Interviewer: The target is 50S ribosomal protein L11 methyltransferase from a Chloroflexota bacterium, possibly just one domain of it, and the binder is an antibody Fv.

Target sequence: MKIDLYIARGDAIAEDALTVIAEGASSAGLDDAAIETIEVASDDEARALRCLGSPTIRVEGLDIEYGEREPPETTSGDRYYSTPEGWRRLPTAGMVAFAIRETRARLGGGS

Starting design: VH: QVQLVQSGAELKKPGSSVKVSCKASGYNIKLFPMNWVKQAPGQGLEWIGRIFALLGSTHYNQDFKDKATLTVDKSTNTAYMELSSLRSEDTAVYYCARKQFSALSDWGQGTLVTVSS VL: DIQMTQSPSTLSASVGDRVTITCKASENVGSYLSWYQQKPGKAPKLLIYGASNLYTGVPSRFSGSGSGTDFTLTISSLQPDDFATYYCGQSYSIPWTFGQGTKVEVK

The predicted pose of the binder on its target:
Amino acid sequence: MKIDLYIARGDAIAEDALTVIAEGASSAGLDDAAIETIEVASDDEARALRCLGSPTIRVEGLDIEYGEREPPETTSGDRYYSTPEGWRRLPTAGMVAFAIRETRARLGGGS
Amino acid sequence: QVQLVQSGAELKKPGSSVKVSCKASGYNIKLFPMNWVKQAPGQGLEWIGRIFALLGSTHYNQDFKDKATLTVDKSTNTAYMELSSLRSEDTAVYYCARKQFSALSDWGQGTLVTVSS
Amino acid sequence: DIQMTQSPSTLSASVGDRVTITCKASENVGSYLSWYQQKPGKAPKLLIYGASNLYTGVPSRFSGSGSGTDFTLTISSLQPDDFATYYCGQSYSIPWTFGQGTKVEVK
């Protein structure tokens, strides 16, 4: 199962984003999840990559927050997630884990 | 509950080395970068470096690149910092600290390393 | 390296006072700034992360504000437990750097 992290060039949040993804993946039974980091250097690159801000996280190509219902607007700027503690630059590990479980169910538990 | 417990104080001669341990409990040390911070007597805080076992990556403050070596033993959930070629200027309290939220959220109790002839 | 400069270096205050400590970065660090409290013989303790987010278990009398280069830690009503040294630290770029500290002591 492929997890993609889109991060703005030089965004200091990158290491924390990787930690949250790894923690969520481990919670969902993917202790060795393949995480690819994709650097976004400009708004033009954000448009080409459909980056919804830094960080954007996709599991098998689907955004962990929006799924198939991604908004059309893109940016290389900061992204915020609605968490139980309020708006934060990072999702919770639980949001990542949920997205992985939903993806596994949609794909029929794998091949 | 997250806790970082460091090894005890060390008295060392110039030219020797020391290895400070930092045992983590309450979380998996692999999943969060472990940082090391120096506080010399009468001085503030100085970042030494960090190790992120998940990625197999280590970054050092240039001032410590030839002084400090950071490692993690995932099987014992323990981080280590080795200081080489000790000099009197290395006398300080050394802290391990877990990175969370782009901050140092959890700290060990500190290890006093004293270097004297 | 990004230099962090705190003001003042020492501050004398009484219980109940409003205390303000400033931190200036030599370069734009966005909101990648944290505040720490340290008491003698103890490790630093995180108070504020992301410039303004209160860390879990920290009393609400502590608050942080600012972005870019100018940051402020405020204690709305100083308590006896708040006499300590305070540090700001930036996590925008390697090496991470800290302010020189502000000692808040009994007037």
């Amino acid at each position: 199962m492929k997890i993609d992290l889109y991060i703005a060039r030089g965004d200091a949040i990158a290491e924390d984003a990787l930690t949250v993804i790894a923690e969520g993946a481990s919670s969902a039974g993917l202790d060795d999840a393949a995480i690819e980091t994709i650097e976004v250097a400009s708004d033009d690159e954000a448009r080409a990559l459909r980056c919804l801000g830094s960080p954007t996280i996709r599991v098998e190509g689907l955004d962990i927050e929006y799924g198939e219902r991604e908004p059309p607007e893109t940016t290389s700027g900061d992204r915020y997630y609605s968490t139980p503690e309020g708006w934060r630059r990072l999702p919770t590990a639980g949001m990542v884990a949920f997205a992985i479980r939903e993806t596994r169910a949609r794909l029929g538990g794998g091949s | 509950q997250v806790q970082l417990v460091q090894s005890g104080a060390e008295l060392k001669k110039p030219g020797s080395s020391v290895k400070v341990s930092c045992k983590a409990s309450g979380y998996n040390i692999k999943l969060f970068p472990m940082n090391w911070v120096k506080q010399a007597p009468g001085q503030g805080l100085e970042w030494i470096g960090r190790i992120f076992a998940l990625l197999g990556s280590t970054h050092y403050n240039q001032d410590f690149k030839d002084k400090a070596t950071l490692t993690v033993d995932k099987s014992t959930n323990t981080a280590y910092m080795e200081l080489s070629s000790l000099r009197s200027e290395d006398t300080a309290v050394y802290y391990c600290a877990r990175k969370q939220f782009s901050a140092l959220s959890d700290w060990g109790q500190g290890t006093l390393v004293t270097v004297s002839s | 390296d990004i230099q962090m400069t705190q003001s003042p270096s020492t501050l004398s205050a009484s219980v109940g006072d409003r205390v303000t400590i400033t931190c200036k970065a030599s370069e734009n660090v966005g909101s990648y700034l944290s505040w720490y409290q340290q008491k003698p013989g103890k490790a630093p303790k995180l108070l504020i992360y992301g410039a303004s987010n209160l860390y879990t278990g920290v009393p609400s009398r502590f608050s942080g504000s600012g972005s870019g280069t100018d940051f402020t830690l405020t204690i709305s009503s100083l308590q006896p437990d708040d006499f300590a040294t305070y540090y700001c630290g930036q996590s925008y770029s390697i090496p991470w750097t800290f302010g020189q500290g502000t000692k808040v002591e009994v007037k």

How does this design sit on the target?

Designer: The model cannot place it with confidence. Every structure and outcome here is computed, with nothing measured in a lab. Residues are numbered sequentially along each chain, without an antibody numbering scheme.

Interviewer: What happens with Y to P at position 32 of VL?

Designer: VL Y32 is in CDR-L1, with no contacts that can be trusted yet. The variant is a poorer predicted binder. Its placement is still uncertain, so contacts cannot explain the drop, and the starting design stays.

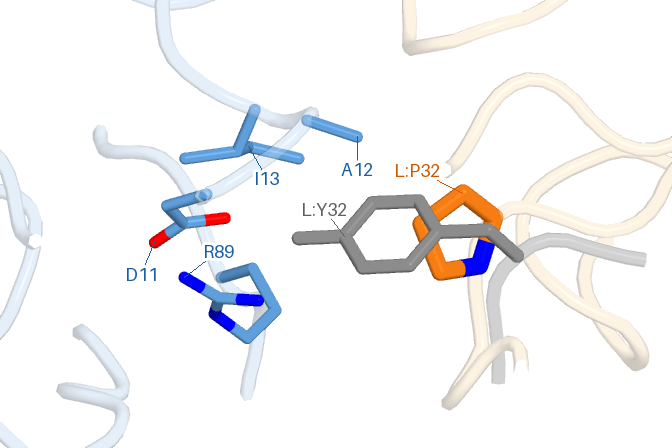
Y to P at VL position 32, with the old side chain in gray, the new one in orange, and target D11, A12, I13 and R89 in blue. Each close-up shows one of several predicted models, with close polar atoms joined by dashes; the text counts only contacts that most of the models share.

Interviewer: And F to H at position 101 of VH?

Designer: VH F101, in CDR-H3, also has no reliable partner. Computed binding goes down. The smaller, more polar histidine leaves the pose unresolved, with no structural reason to offer, and the mutation is dropped.

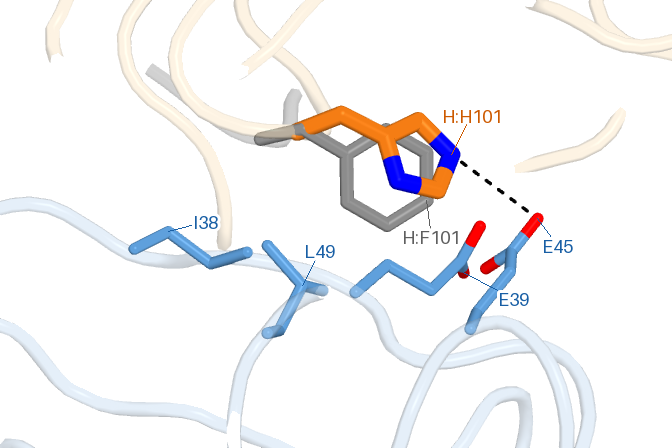
F to H at VH position 101, with the old binder laid onto the new pose, beside target I38, E39, E45 and L49.

Interviewer: What about G to R at position 30 of VL?

Designer: This CDR-L1 glycine has no side chain and no established contact. The variant is a far better predicted binder and becomes the best design so far. The model now settles on a pose, with VL R30 forming a salt bridge to D78 in a target loop. The target's positive R89 is close too, but the attraction to D78 apparently outweighs that repulsion and may anchor the antibody.

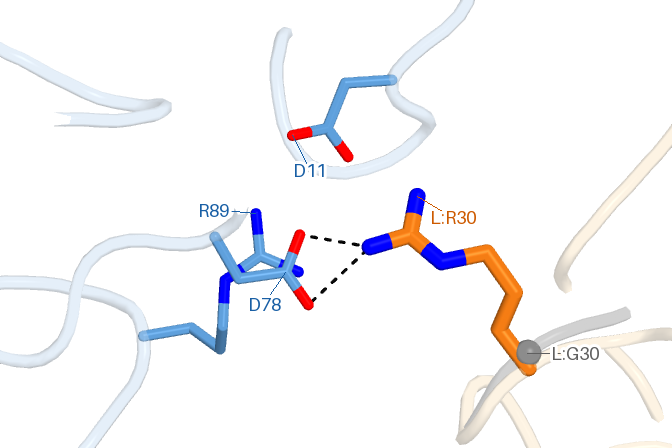
G to R at VL position 30, with target D11, D78 and R89.

Interviewer: Building on that, what does F to M at position 52 of VH do?

Designer: VH F52, in CDR-H2, rests against E15 on the target's helix. The mutation is strongly disfavored by the calculation, and the pose becomes uncertain again. Methionine is hydrophobic too, but its flexible chain probably cannot replace the broad, rigid face of a ring. Phenylalanine stays.

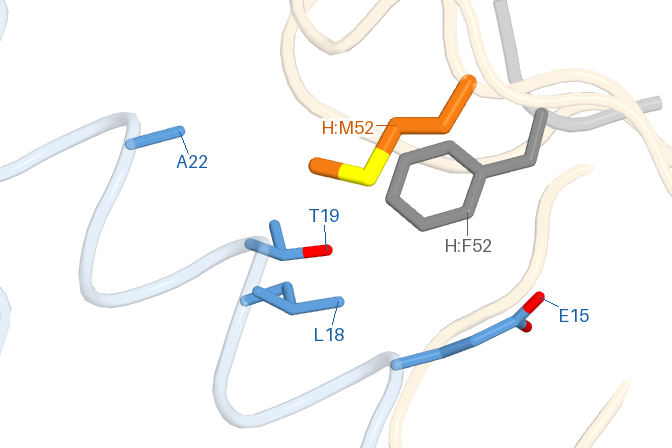
F to M at VH position 52, with target E15, L18, T19 and A22.

Interviewer: Suppose two mutations come together, P to F at position 33 of VH and Y to F at position 32 of VL?

Designer: VH P33, in CDR-H1, only grazes target E15 and T19. VL Y32 lies against target A12 and I13, and hydrogen bonds to D11, R89 and the backbone of I13. The pair is predicted to be helpful, and both are carried forward.

VH F33 now presses on target E15 and L18, while VL F32 keeps A12 and I13 but gives up the hydrogen bonds. Elsewhere, VH L31 gains target S26 and VH F52 loses E15. Fuller packing along the helix may be the reason, but neither mutation can be credited alone.

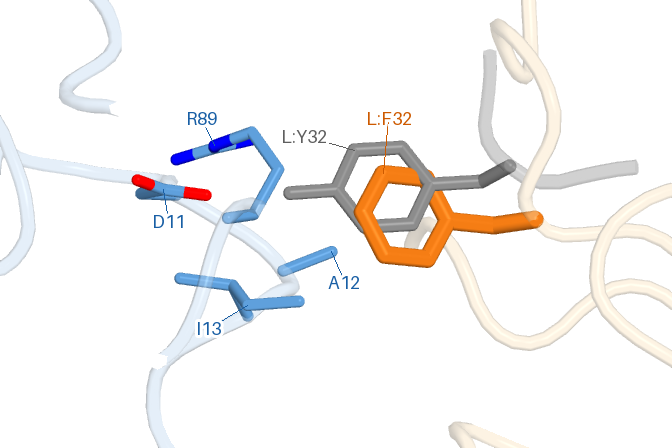
Y to F at VL position 32, with target D11, A12, I13 and R89.

Interviewer: In this new setting, how does F to M at position 52 of VH fare?

Designer: VH F52 now sits against target L18. Computed binding falls steeply, so the ring is retained. Methionine only brushes target L18 and I35, and the pose shifts. VH L55 gains target A22, but the CDR-H1 residues L31, F32 and F33 lose their contacts with target S26, E23 and L18, respectively. The ring seems to hold the neighboring loop in place against the helix.

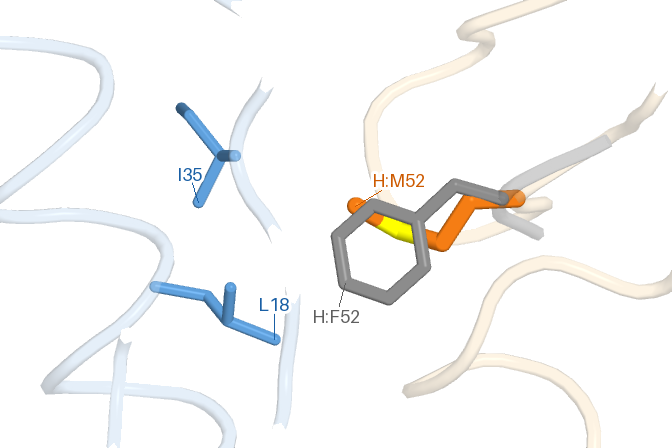
F to M at VH position 52, with the old binder laid onto the new pose, beside target L18 and I35.

Interviewer: What comes of L to Y at position 31 of VH?

Designer: VH L31 nestles against A22 and S26, two small residues on the target's helix. By the model, the variant is much less likely to bind, and it is set aside. No dependable pose remains. A bulky ring may not fit where the helix comes this close.

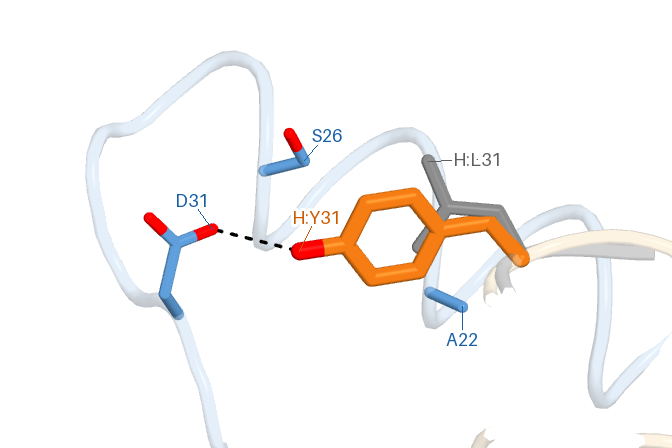
L to Y at VH position 31, with target A22, S26 and D31.

Interviewer: And Y to S at position 92 of VL?

Designer: VL Y92, in CDR-L3, makes only glancing contact with target A12. The calculation favors the mutation, and this becomes the best design so far. Serine touches A12 just as lightly, but VL R30 gains a salt bridge to target D11. The benefit may be indirect, with removal of the ring giving the arginine room to reach another acidic partner.

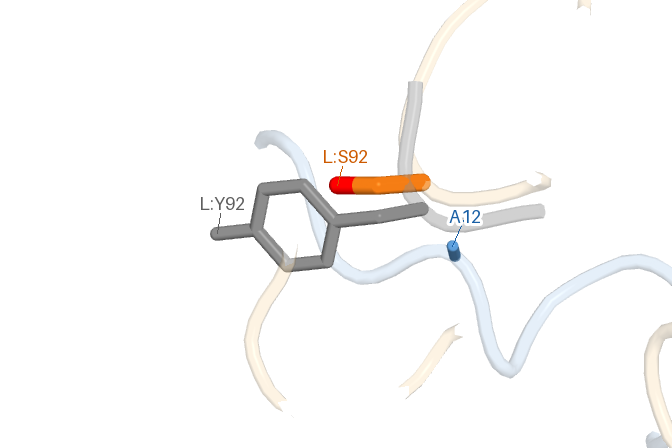
Y to S at VL position 92, with target A12.

Interviewer: What about S to G at position 102 of VH?

Designer: VH S102, in CDR-H3, hydrogen bonds to target D16 through both its backbone and its side chain. The mutation is predicted to be harmless, but brings no gain, so serine stays. Glycine keeps the backbone bond, which suggests that the hydroxyl is dispensable.

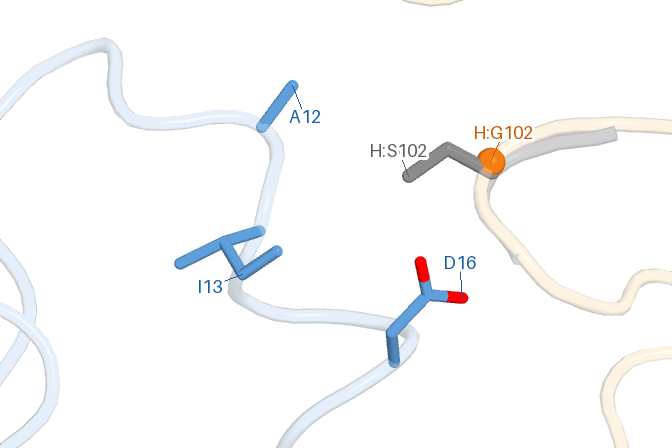
S to G at VH position 102, with target A12, I13 and D16.

Interviewer: How does the model treat L to W at position 31 of VH?

Designer: The leucine still lies against target A22 and S26. Tryptophan makes a much poorer predicted binder and is not kept. As with tyrosine, the model can no longer place the antibody reliably, and both results fit a spot too tight for large aromatics.

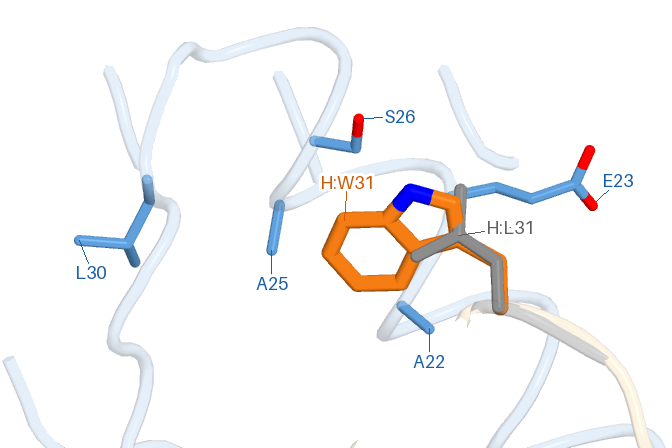
L to W at VH position 31, with the variant laid onto the earlier design's pose, beside target A22, E23, A25, S26 and L30.

Interviewer: What happens with L to F at position 55 of VH?

Designer: VH L55, in CDR-H2, lightly touches target L18 and the strand residue I35. The mutation is predicted to be very harmful, so leucine remains. Phenylalanine does pack against I35, and the contacts do not explain the loss. A closer hydrophobic contact need not improve the interface as a whole.

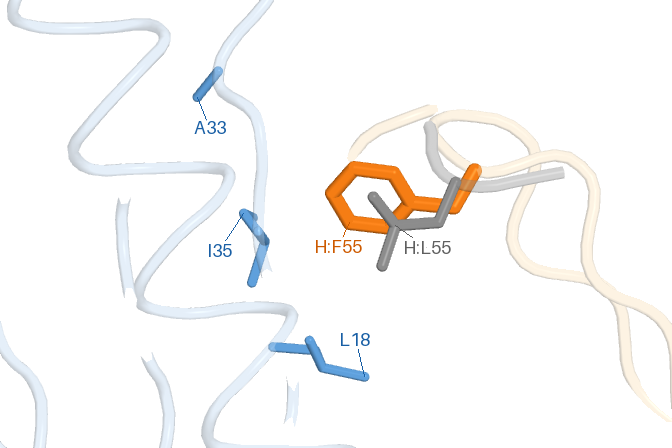
L to F at VH position 55, with target L18, A33 and I35.

Interviewer: And F to L at position 33 of VH?

Designer: VH F33 covers target E15 and L18. Computed binding goes down sharply, and the mutation is rejected. With leucine, confidence in the pose is lost. The ring probably fills space that a smaller side chain cannot, consistent with the marginal contacts proline makes here.

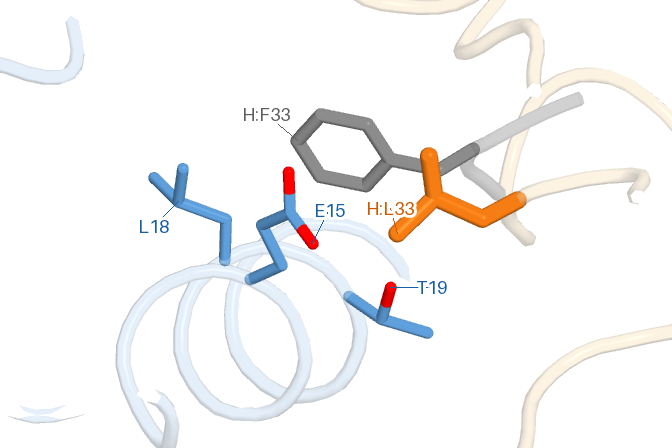
F to L at VH position 33, with target E15, L18 and T19.

Interviewer: What does I to H at position 94 of VL do?

Designer: VL I94, in CDR-L3, has no consistent contact with the target. The variant is more likely to bind, by the model, and takes over as the best design so far. Histidine hydrogen bonds to target E15, plausibly turning an idle hydrophobic position into a polar partner for the carboxylate.

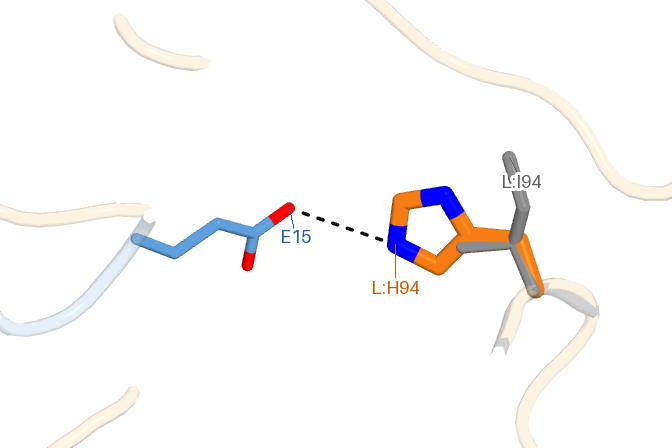
I to H at VL position 94, with target E15.

Interviewer: What about pairing F to M at position 32 of VH with K to E at position 99 of VH?

Designer: VH F32 leans on target T19 and E23. VH K99, in CDR-H3, lies along target E15 and forms salt bridges with both E15 and D16. The calculation heavily disfavors the pair, and neither is kept. The pose is no longer trustworthy. Glutamate would be expected to repel those acidic residues, and methionine removes a packing ring, but their effects cannot be separated.

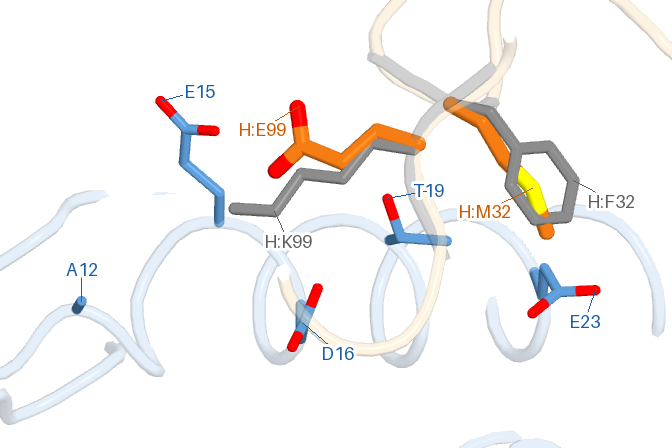
F to M at VH position 32 and K to E at VH position 99, with the variant laid onto the earlier design's pose, beside target A12, E15, D16, T19 and E23.

Interviewer: And L to I at position 54 of VH?

Designer: VH L54, in CDR-H2, rests on target A22. Computed binding is about the same, so leucine stays. Isoleucine keeps that contact, although VH L31 loses a backbone hydrogen bond to target T19. Either of these similarly sized hydrophobic residues seems able to cover the alanine.

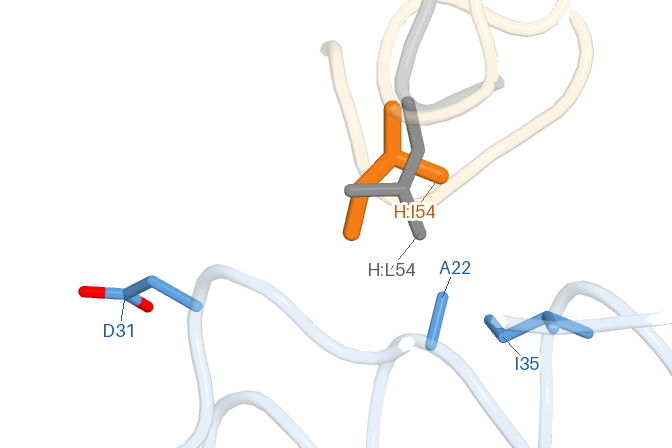
L to I at VH position 54, with target A22, D31 and I35.

Interviewer: Which design is best overall?

Designer: The one combining P to F at position 33 of VH with four VL mutations: G to R at position 30, Y to F at position 32, Y to S at position 92 and I to H at position 94. It is a far better predicted binder than the start, with a confidently modelled interface.

Final design: VH: QVQLVQSGAELKKPGSSVKVSCKASGYNIKLFFMNWVKQAPGQGLEWIGRIFALLGSTHYNQDFKDKATLTVDKSTNTAYMELSSLRSEDTAVYYCARKQFSALSDWGQGTLVTVSS VL: DIQMTQSPSTLSASVGDRVTITCKASENVRSFLSWYQQKPGKAPKLLIYGASNLYTGVPSRFSGSGSGTDFTLTISSLQPDDFATYYCGQSSSHPWTFGQGTKVEVK

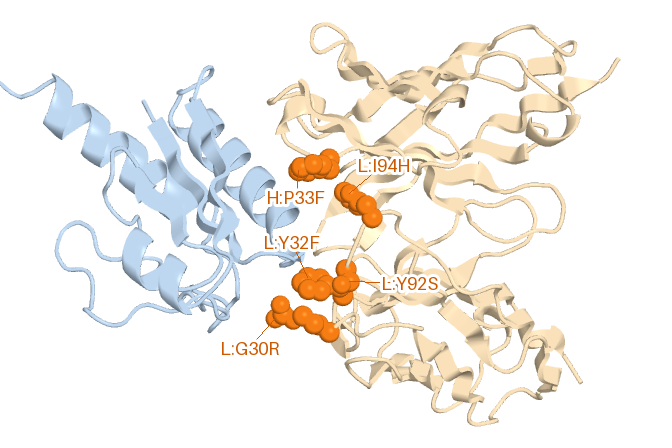
The whole final complex, with the target in pale blue, the binder in pale orange, and side chains that differ from the start as orange spheres.

Interviewer: So what does this target want from a binder?

Designer: The predictions favor positive and polar partners for its acidic residues. VL R30 bridges target D11 and D78, probably helped by a small residue at VL position 92. Target E15 is met by VH R50, VH K99 and VL H94, while target D16 pairs with VH K99 and the backbone at VH position 102.

Along the helix, they favor hydrophobic side chains of the right size: phenylalanine at VH positions 33 and 52 over target L18, leucine at VH position 31 against target A22 and S26, and leucine at VH position 55 by target I35. VH position 54 accepts leucine or isoleucine. VH F32 and VL F32 add packing, though their individual worth is unresolved.

The predictions argue against aromatics at VH positions 31 and 55, against replacing the rings at VH positions 33 and 52 with aliphatic chains, and, less certainly, against negative charge facing target E15 and D16.